# A nanobody against a Dermatophilus congolensis nucleotidyltransferase domain

A glutamate projects from a loop of the target, a polymerase beta nucleotidyltransferase domain-containing protein from Dermatophilus congolensis, and meets a lysine and an arginine of the starting nanobody. All structures and binding effects here are computed, not measured.

Target: MATVTQTMHQLQNPQLTSTLRDLCVEHEIALLMLHGTCVTSTTDAPRLDLAYLPAHSNIDHLRVVTAFLAILPTERLDIIALNWDDPIAAHTAFENGRPLYENEPNLFTTLRHQAAIDYAHSHWLHDFTLPTRTPYWEA

Starting nanobody: DVQLVESGGGVVQPGGSLRLSCVASGYTVSNNFMGWYRQAPGKEREKVAHIAGEGGTAYADSAKGRFTISRDESKNTVYLQMNSLRPEDTAAYYCRASVPPDGREYWGQGTLVTVSS

Folding the sequences together gives this model.
Amino acid sequence: MATVTQTMHQLQNPQLTSTLRDLCVEHEIALLMLHGTCVTSTTDAPRLDLAYLPAHSNIDHLRVVTAFLAILPTERLDIIALNWDDPIAAHTAFENGRPLYENEPNLFTTLRHQAAIDYAHSHWLHDFTLPTRTPYWEA
Amino acid sequence: DVQLVESGGGVVQPGGSLRLSCVASGYTVSNNFMGWYRQAPGKEREKVAHIAGEGGTAYADSAKGRFTISRDESKNTVYLQMNSLRPEDTAAYYCRASVPPDGREYWGQGTLVTVSS
Repeated sequence: MATVTQTMHQLQNPQLTSTLRDLCVEHEIALLMLHGTCVTSTTDAPRLDLAYLPAHSNIDHLRVVTAFLAILPTERLDIIALNWDDPIAAHTAFENGRPLYENEPNLFTTLRHQAAIDYAHSHWLHDFTLPTRTPYWEA
Repeated sequence: DVQLVESGGGVVQPGGSLRLSCVASGYTVSNNFMGWYRQAPGKEREKVAHIAGEGGTAYADSAKGRFTISRDESKNTVYLQMNSLRPEDTAAYYCRASVPPDGREYWGQGTLVTVSS
């Protein structure tokens, strides 16, 4: 098995990139990205963190994970399905994400921007909704 | 709001060809994953083919080599070219689209294909 660093280097190989694209198309994956410390660290990361956005909600996660494990040679691989219903989790994943596959041009950039907006709206609502003084204003 | 309208179904002899069309309308769907499913009487609905927004395609084993999925972006239409048709291809054919990031699926009403001598 390859180290995380060796696998990160192999992700520059067009043959692996093409295999990842074919796998994403086959399993209807809209976006595949790296995230976490394997993107942000200048040294060897403890694991390779992948996140994917399925094109529909009924995708078989176990089947997707099994397919990625079969083609990625690293011993410490973590694979998550993005949960768009959780704006904090979505924003966190995109903040330091790096796309490996996009179903359409600029999908990563578009969704990263949308995740930041959704996060700001959920954070903003928590800060300003249900103030303690509102019920006693009768007008 | 996304609407999908299939057309091109009909009755054809074994060995014949048909081209199905799926016209999509709506702001958010036109270059996402789109595909064709079919359901024969008494059977479960099954995938036939799909096409990614970037143009990559995938086919069920039963369709490989006989069917071709394609997209005409100028008409917001996805096609299924069906060649060398067999009686077992007789089914209602449905267009499906899925839209990231929430994964909502949209289905057409279906078009009937009958392959009989």

That glutamate is target E28, and its partners are binder K47 and R96. Numbering is sequential along each chain, without an antibody scheme. Every substitution is made in the binder, on the baseline, meaning the best design so far.

## The CDR2 tip

The first variant is E54D/P100V. Binder E54 in CDR2 forms a salt bridge with target R21 and hydrogen bonds with target Y101 and the N103 backbone. Binder P100 in CDR3 rests on target A30. After these substitutions, the binder shows a large predicted loss in affinity. No reliable pose emerges, so the cause is unclear.

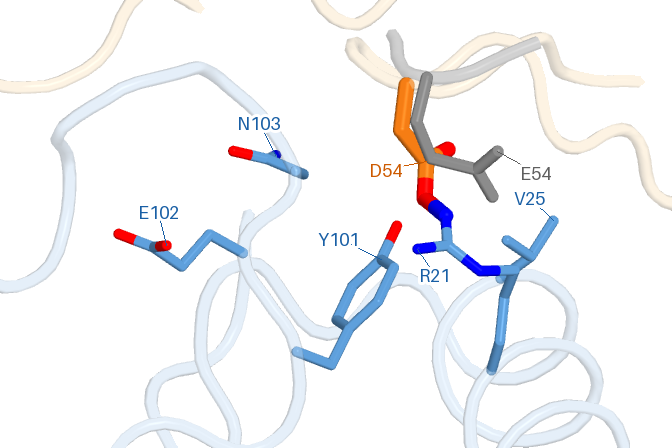
E54D near target R21, Y101 and N103, with the old side chain gray, the new one orange and target residues blue. Throughout, dashed lines are the polar contacts of just the one model drawn; the text follows the consensus of the predictions, so the two can differ.

E54D/G103Q pairs the same shortening with a change at CDR3's G103, whose backbone bonds to that of target S57. The computed call on binding is unfavorable. Q103 reaches the target P54 backbone. D54 keeps the R21 salt bridge but loses the Y101 hydrogen bond and side-chain packing on N103, suggesting that aspartate is too short.

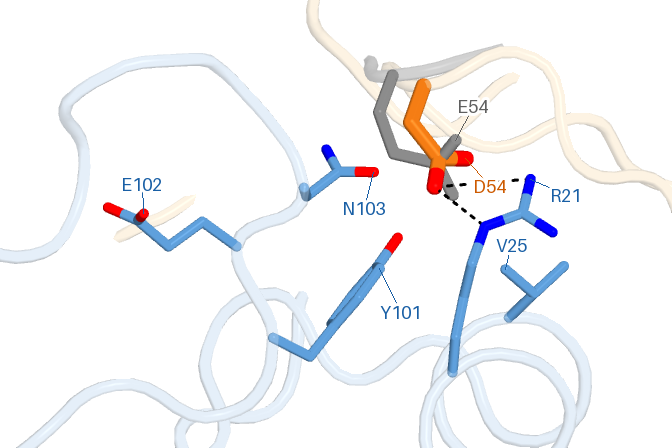
E54D beside target R21, Y101 and N103.

E54D/A58S adds a change at a CDR2 alanine that grazes target V25 and E26. Incorporating the pair is predicted to reduce affinity. S58 remains peripheral, D54 again loses the Y101 hydrogen bond, and binder K47 releases target E28. The shared aspartate is the likely liability.

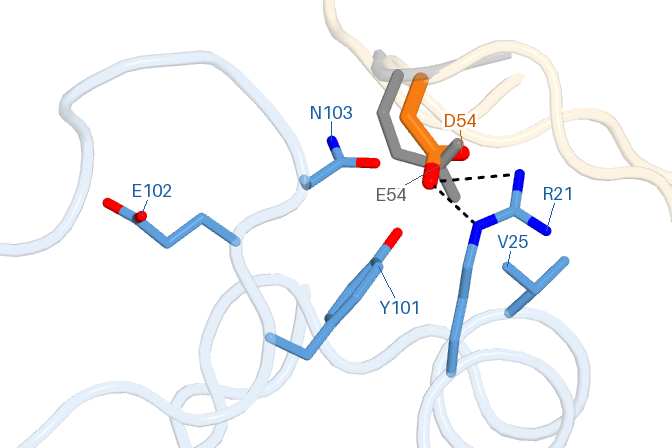
E54D with target R21, V25 and Y101.

N31R/E54Q/G55W removes the charge at binder position 54 and enlarges CDR1's N31, which brushes target N103 and E104, and CDR2's G55, which brushes target R21. Following these substitutions, the target is predicted to be bound far worse than by the baseline. The pose is uncertain; the lost charge and added bulk are both suspects.

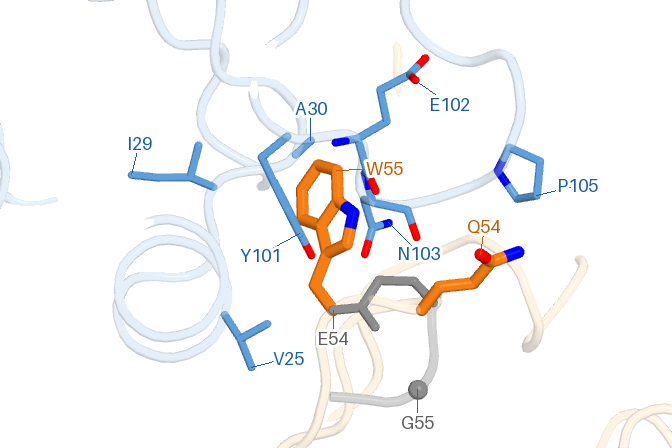
E54Q/G55W laid onto the baseline pose near target V25, Y101 and N103.

G55L/E105D enlarges the same glycine and shortens CDR3's E105, which lies against target H56. Placed in the baseline, the pair shifts predicted binding very unfavorably, leaving no dependable pose. The CDR2 turn may need glycine's backbone freedom, though E105D could also contribute.

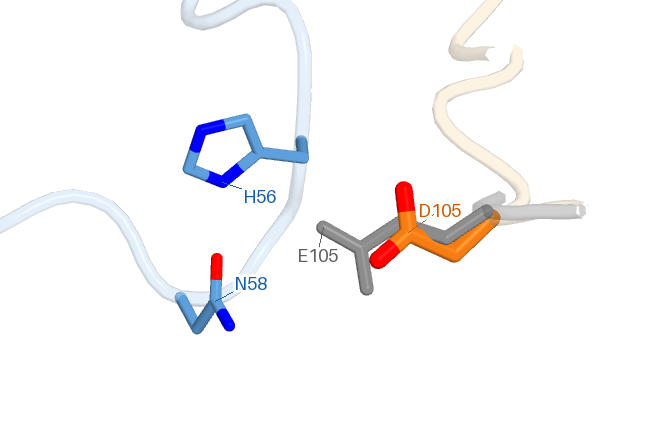
E105D laid onto the baseline pose beside target H56 and N58.

## The CDR3 loop and the CDR2 turn

R96K/G103E alters CDR3's salt bridge to target E28 and the glycine bonded to target S57. The modelled complex binds far less tightly than the baseline, with no settled pose. Lysine keeps the charge but lacks arginine's broad hydrogen-bonding head, which may matter here.

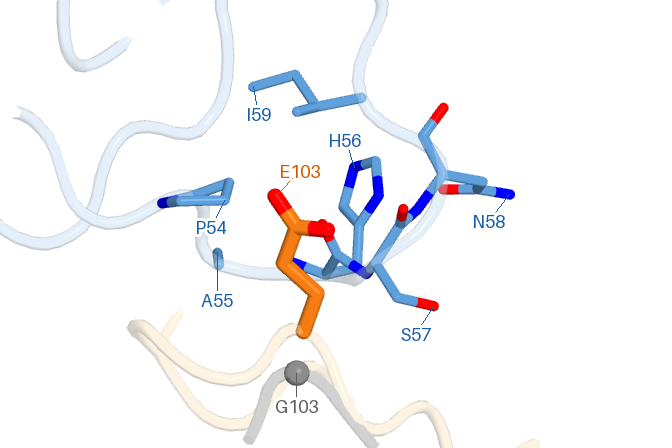
G103E laid onto the baseline pose along target P54 to I59.

S98T/G103Q changes that glycine along with CDR3's S98, which hydrogen bonds to the target A55 backbone. After both substitutions, predicted affinity is about level with the baseline, which is retained. T98 loses that hydrogen bond, while Q103 bonds to the target P54 backbone and lies along P54 to S57. Gain and loss may cancel.

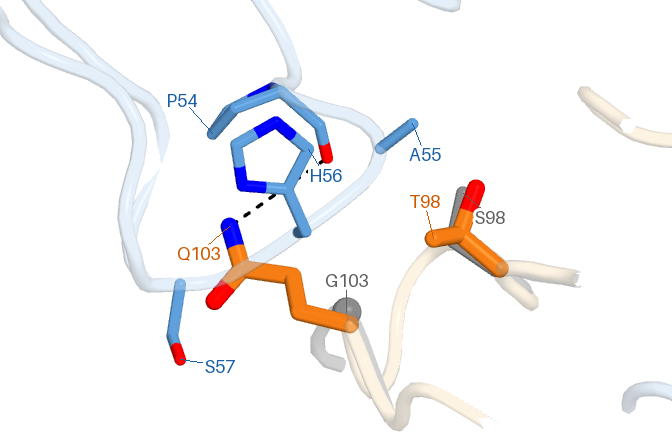
S98T/G103Q beside target P54, A55, H56 and S57.

G55A/G56K replaces adjacent CDR2 glycines that skim target R21, with G56 also near target V25. The computed call is strongly unfavorable, and no credible pose is found. Side chains may strain this turn, and lysine may be repelled by R21.

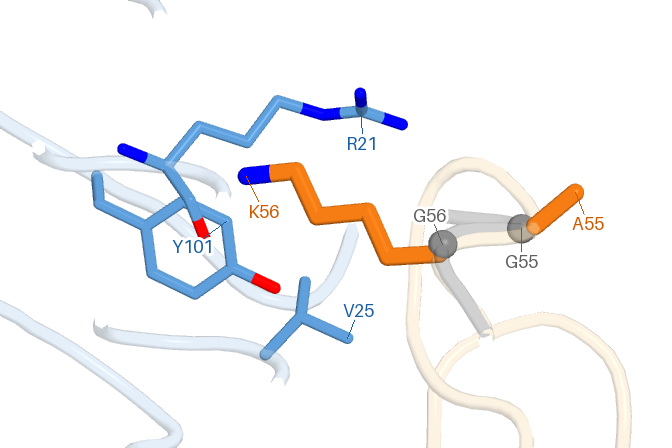
G55A/G56K laid onto the baseline pose near target R21, V25 and Y101.

G53V/S98A changes a CDR2 glycine whose backbone bonds to target N103, and the serine bonded to target A55. Incorporating both is expected to reduce affinity sharply. The pose is unresolved; alanine lacks the hydroxyl, and branched valine might distort the loop.

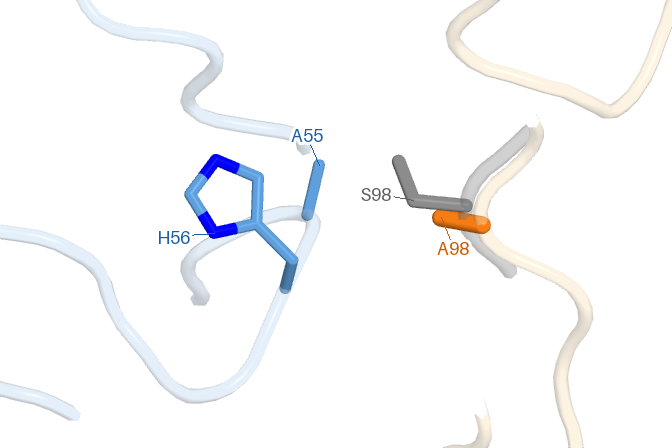
S98A laid onto the baseline pose beside target A55 and H56.

A52I/T57S/E105Q alters CDR2's A52, packed on target V25, and T57, which grazes it, plus the glutamate against target H56. Following these changes, the target is predicted to be bound much worse. No trustworthy pose results, though isoleucine plausibly crowds V25.

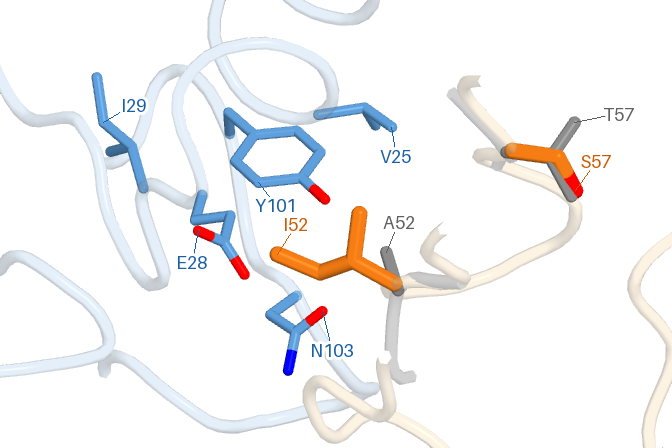
A52I/T57S laid onto the baseline pose near target V25, E28 and I29.

## CDR3 and the central aromatic

P100V/R104K replaces the proline on target A30 and a CDR3 arginine with no stable target contact. Placed in the baseline, the pair shifts predicted binding favorably and is carried forward. V100 touches target A30, L53 and A55, while K104 stays uninvolved. Better filling of this nonpolar patch is the likely reason, although it did not rescue E54D earlier.

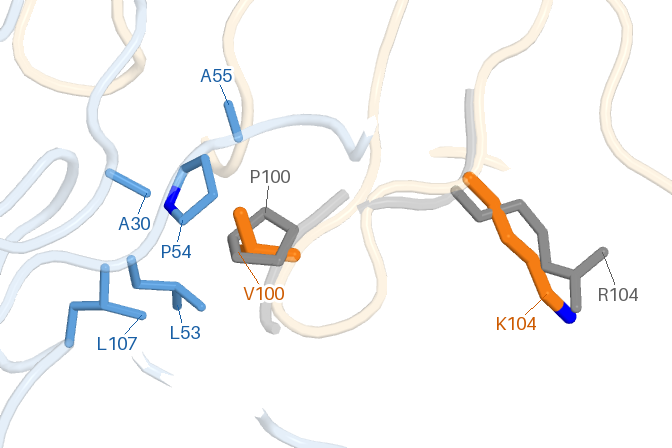
P100V/R104K with target A30, L53 and A55.

R96A/S98T changes binder R96, now resting on target H56, and S98, still bonded to the target A55 backbone. The modelled complex binds far less tightly than the baseline and has no reliable pose. Since S98T was tolerated alongside G103Q, removing the arginine is the stronger suspect.

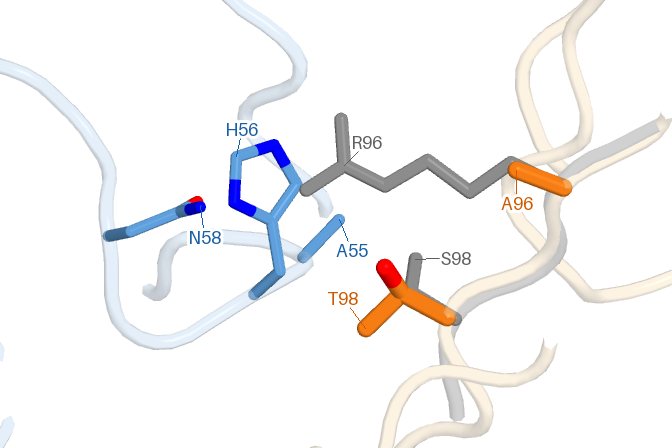
R96A/S98T laid onto the baseline pose near target A55, H56 and N58.

F33Y/G56S/E105D alters CDR1's F33, nestled among target V25, E28, I29, A55 and N103, plus the glycine near target R21 and the glutamate on target H56. After these substitutions, the binder shows a steep predicted loss in affinity. The pose is uncertain. Burying a tyrosine hydroxyl may be costly, but the other positions also feature in earlier losses.

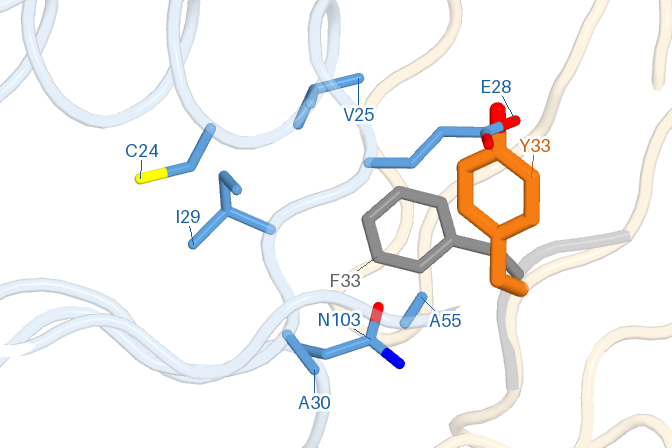
F33Y laid onto the baseline pose among target V25, E28, I29, A55 and N103.

V29F/A58S/G103Q changes a CDR1 valine with no lasting target contact, the alanine grazing target V25 and E26, and G103, now only brushing target A55 to S57. The computed call is favorable, and this becomes the baseline. Q103 bonds to the target P54 and S57 backbones and packs on A55 and H56, while F29 and S58 gain no contacts. Binder K47 loses its salt bridge and S98 its bond to A55. Glutamine's reach may outweigh these losses, but its effect is not isolated.

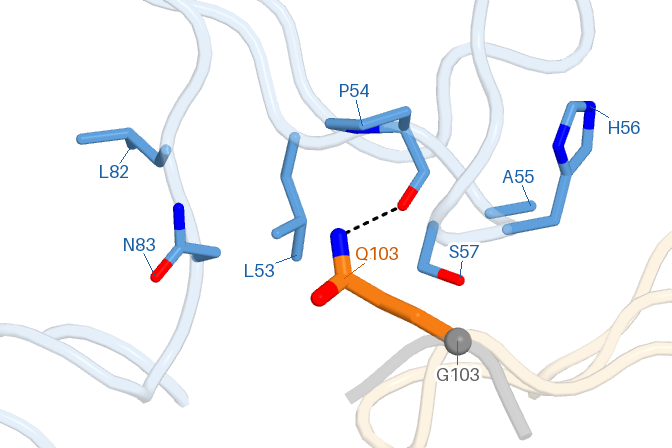
G103Q beside target P54, A55, H56 and S57.

## The CDR1 and CDR2 edge

N31T/G53F replaces binder N31, now lying against target E104, and the glycine bonded to target N103. Incorporating the pair is predicted to boost affinity, and both are kept. T31 leaves the interface, while F53 packs on target N103 and E104. Binder R96 gains a hydrogen bond to target H56, and binder V99 a backbone bond to target A55. The flat ring probably covers this edge well; unlike the valine tried earlier, it does not branch next to the backbone.

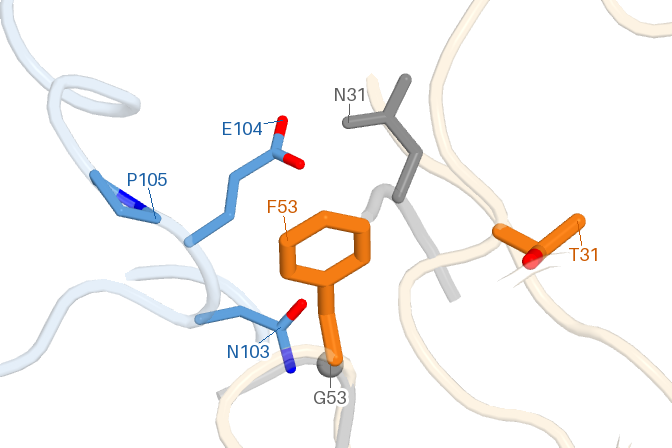
N31T/G53F near target N103, E104 and P105.

S30N/N32Y/R96K changes CDR1's S30, hydrogen bonded to target E104, and N32, whose backbone bonds to target N103, plus the arginine linking target E28 and H56. Following these substitutions, the target is predicted to be bound worse than by the baseline. Y32 keeps its backbone bond, but N30 hardly reaches E104. K96 holds E28 without bonding to H56, and binder E105 sits near the like-charged E28. Lost hydrogen bonds and repulsion probably both contribute.

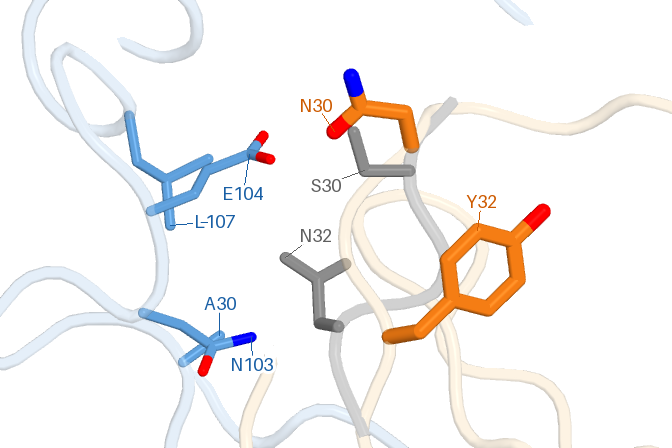
S30N/N32Y near target A30, N103, E104 and L107.

A52S/S98A alters the alanine on target V25 and the serine now hydrogen bonded to target E28. Placed in the baseline, the pair shifts predicted binding very unfavorably, with no dependable pose. A hydroxyl added against a nonpolar side chain, and another removed from a polar partner, could each explain it.

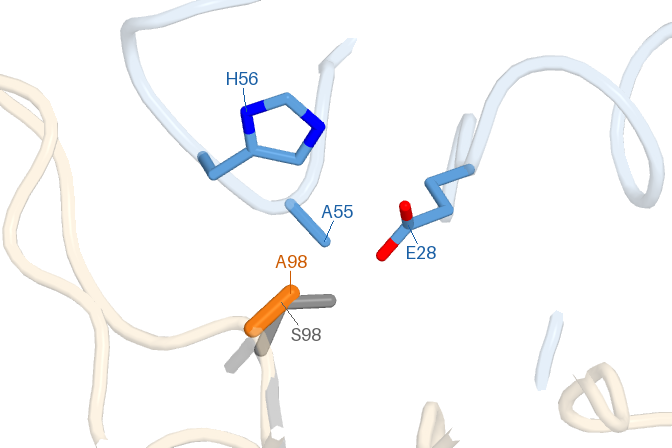
S98A laid onto the baseline pose near target E28, A55 and H56.

## The whole interface

The best design carries V29F/N31T/G53F/A58S/P100V/G103Q/R104K. It is predicted to bind far better than the start, with a confidently modelled interface.

Final nanobody: DVQLVESGGGVVQPGGSLRLSCVASGYTFSTNFMGWYRQAPGKEREKVAHIAFEGGTSYADSAKGRFTISRDESKNTVYLQMNSLRPEDTAAYYCRASVVPDQKEYWGQGTLVTVSS

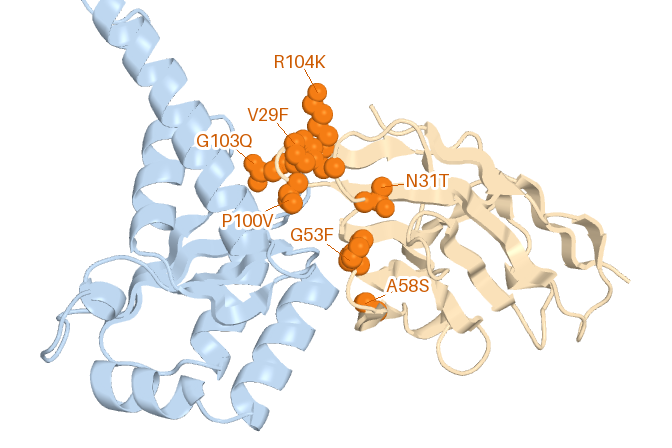
The final complex, with the target pale blue, the binder pale orange and side chains that differ from the start as orange spheres.

The predictions favor a nonpolar core: binder F33 and a small A52 against target V25, H50 bonded to that residue's backbone, V100 over target A30, L53 and A55, and P101 on target W84 and L111. At the edges, they favor an aromatic at binder position 53 over target N103 and E104, and a glutamine at 103 reaching the backbone of target P54, L82 and W84.

Polar partners need the right reach. The models favor binder E54 spanning target R21 and Y101, R96 linking target E28 and H56, and serines at 98 and 30 for target E28 and E104. They argue against shortening E54, replacing R96, removing the hydroxyl at 98, or changing F33, A52, G55, G56 or E105, although each of these cautions rests on substitutions made in combination.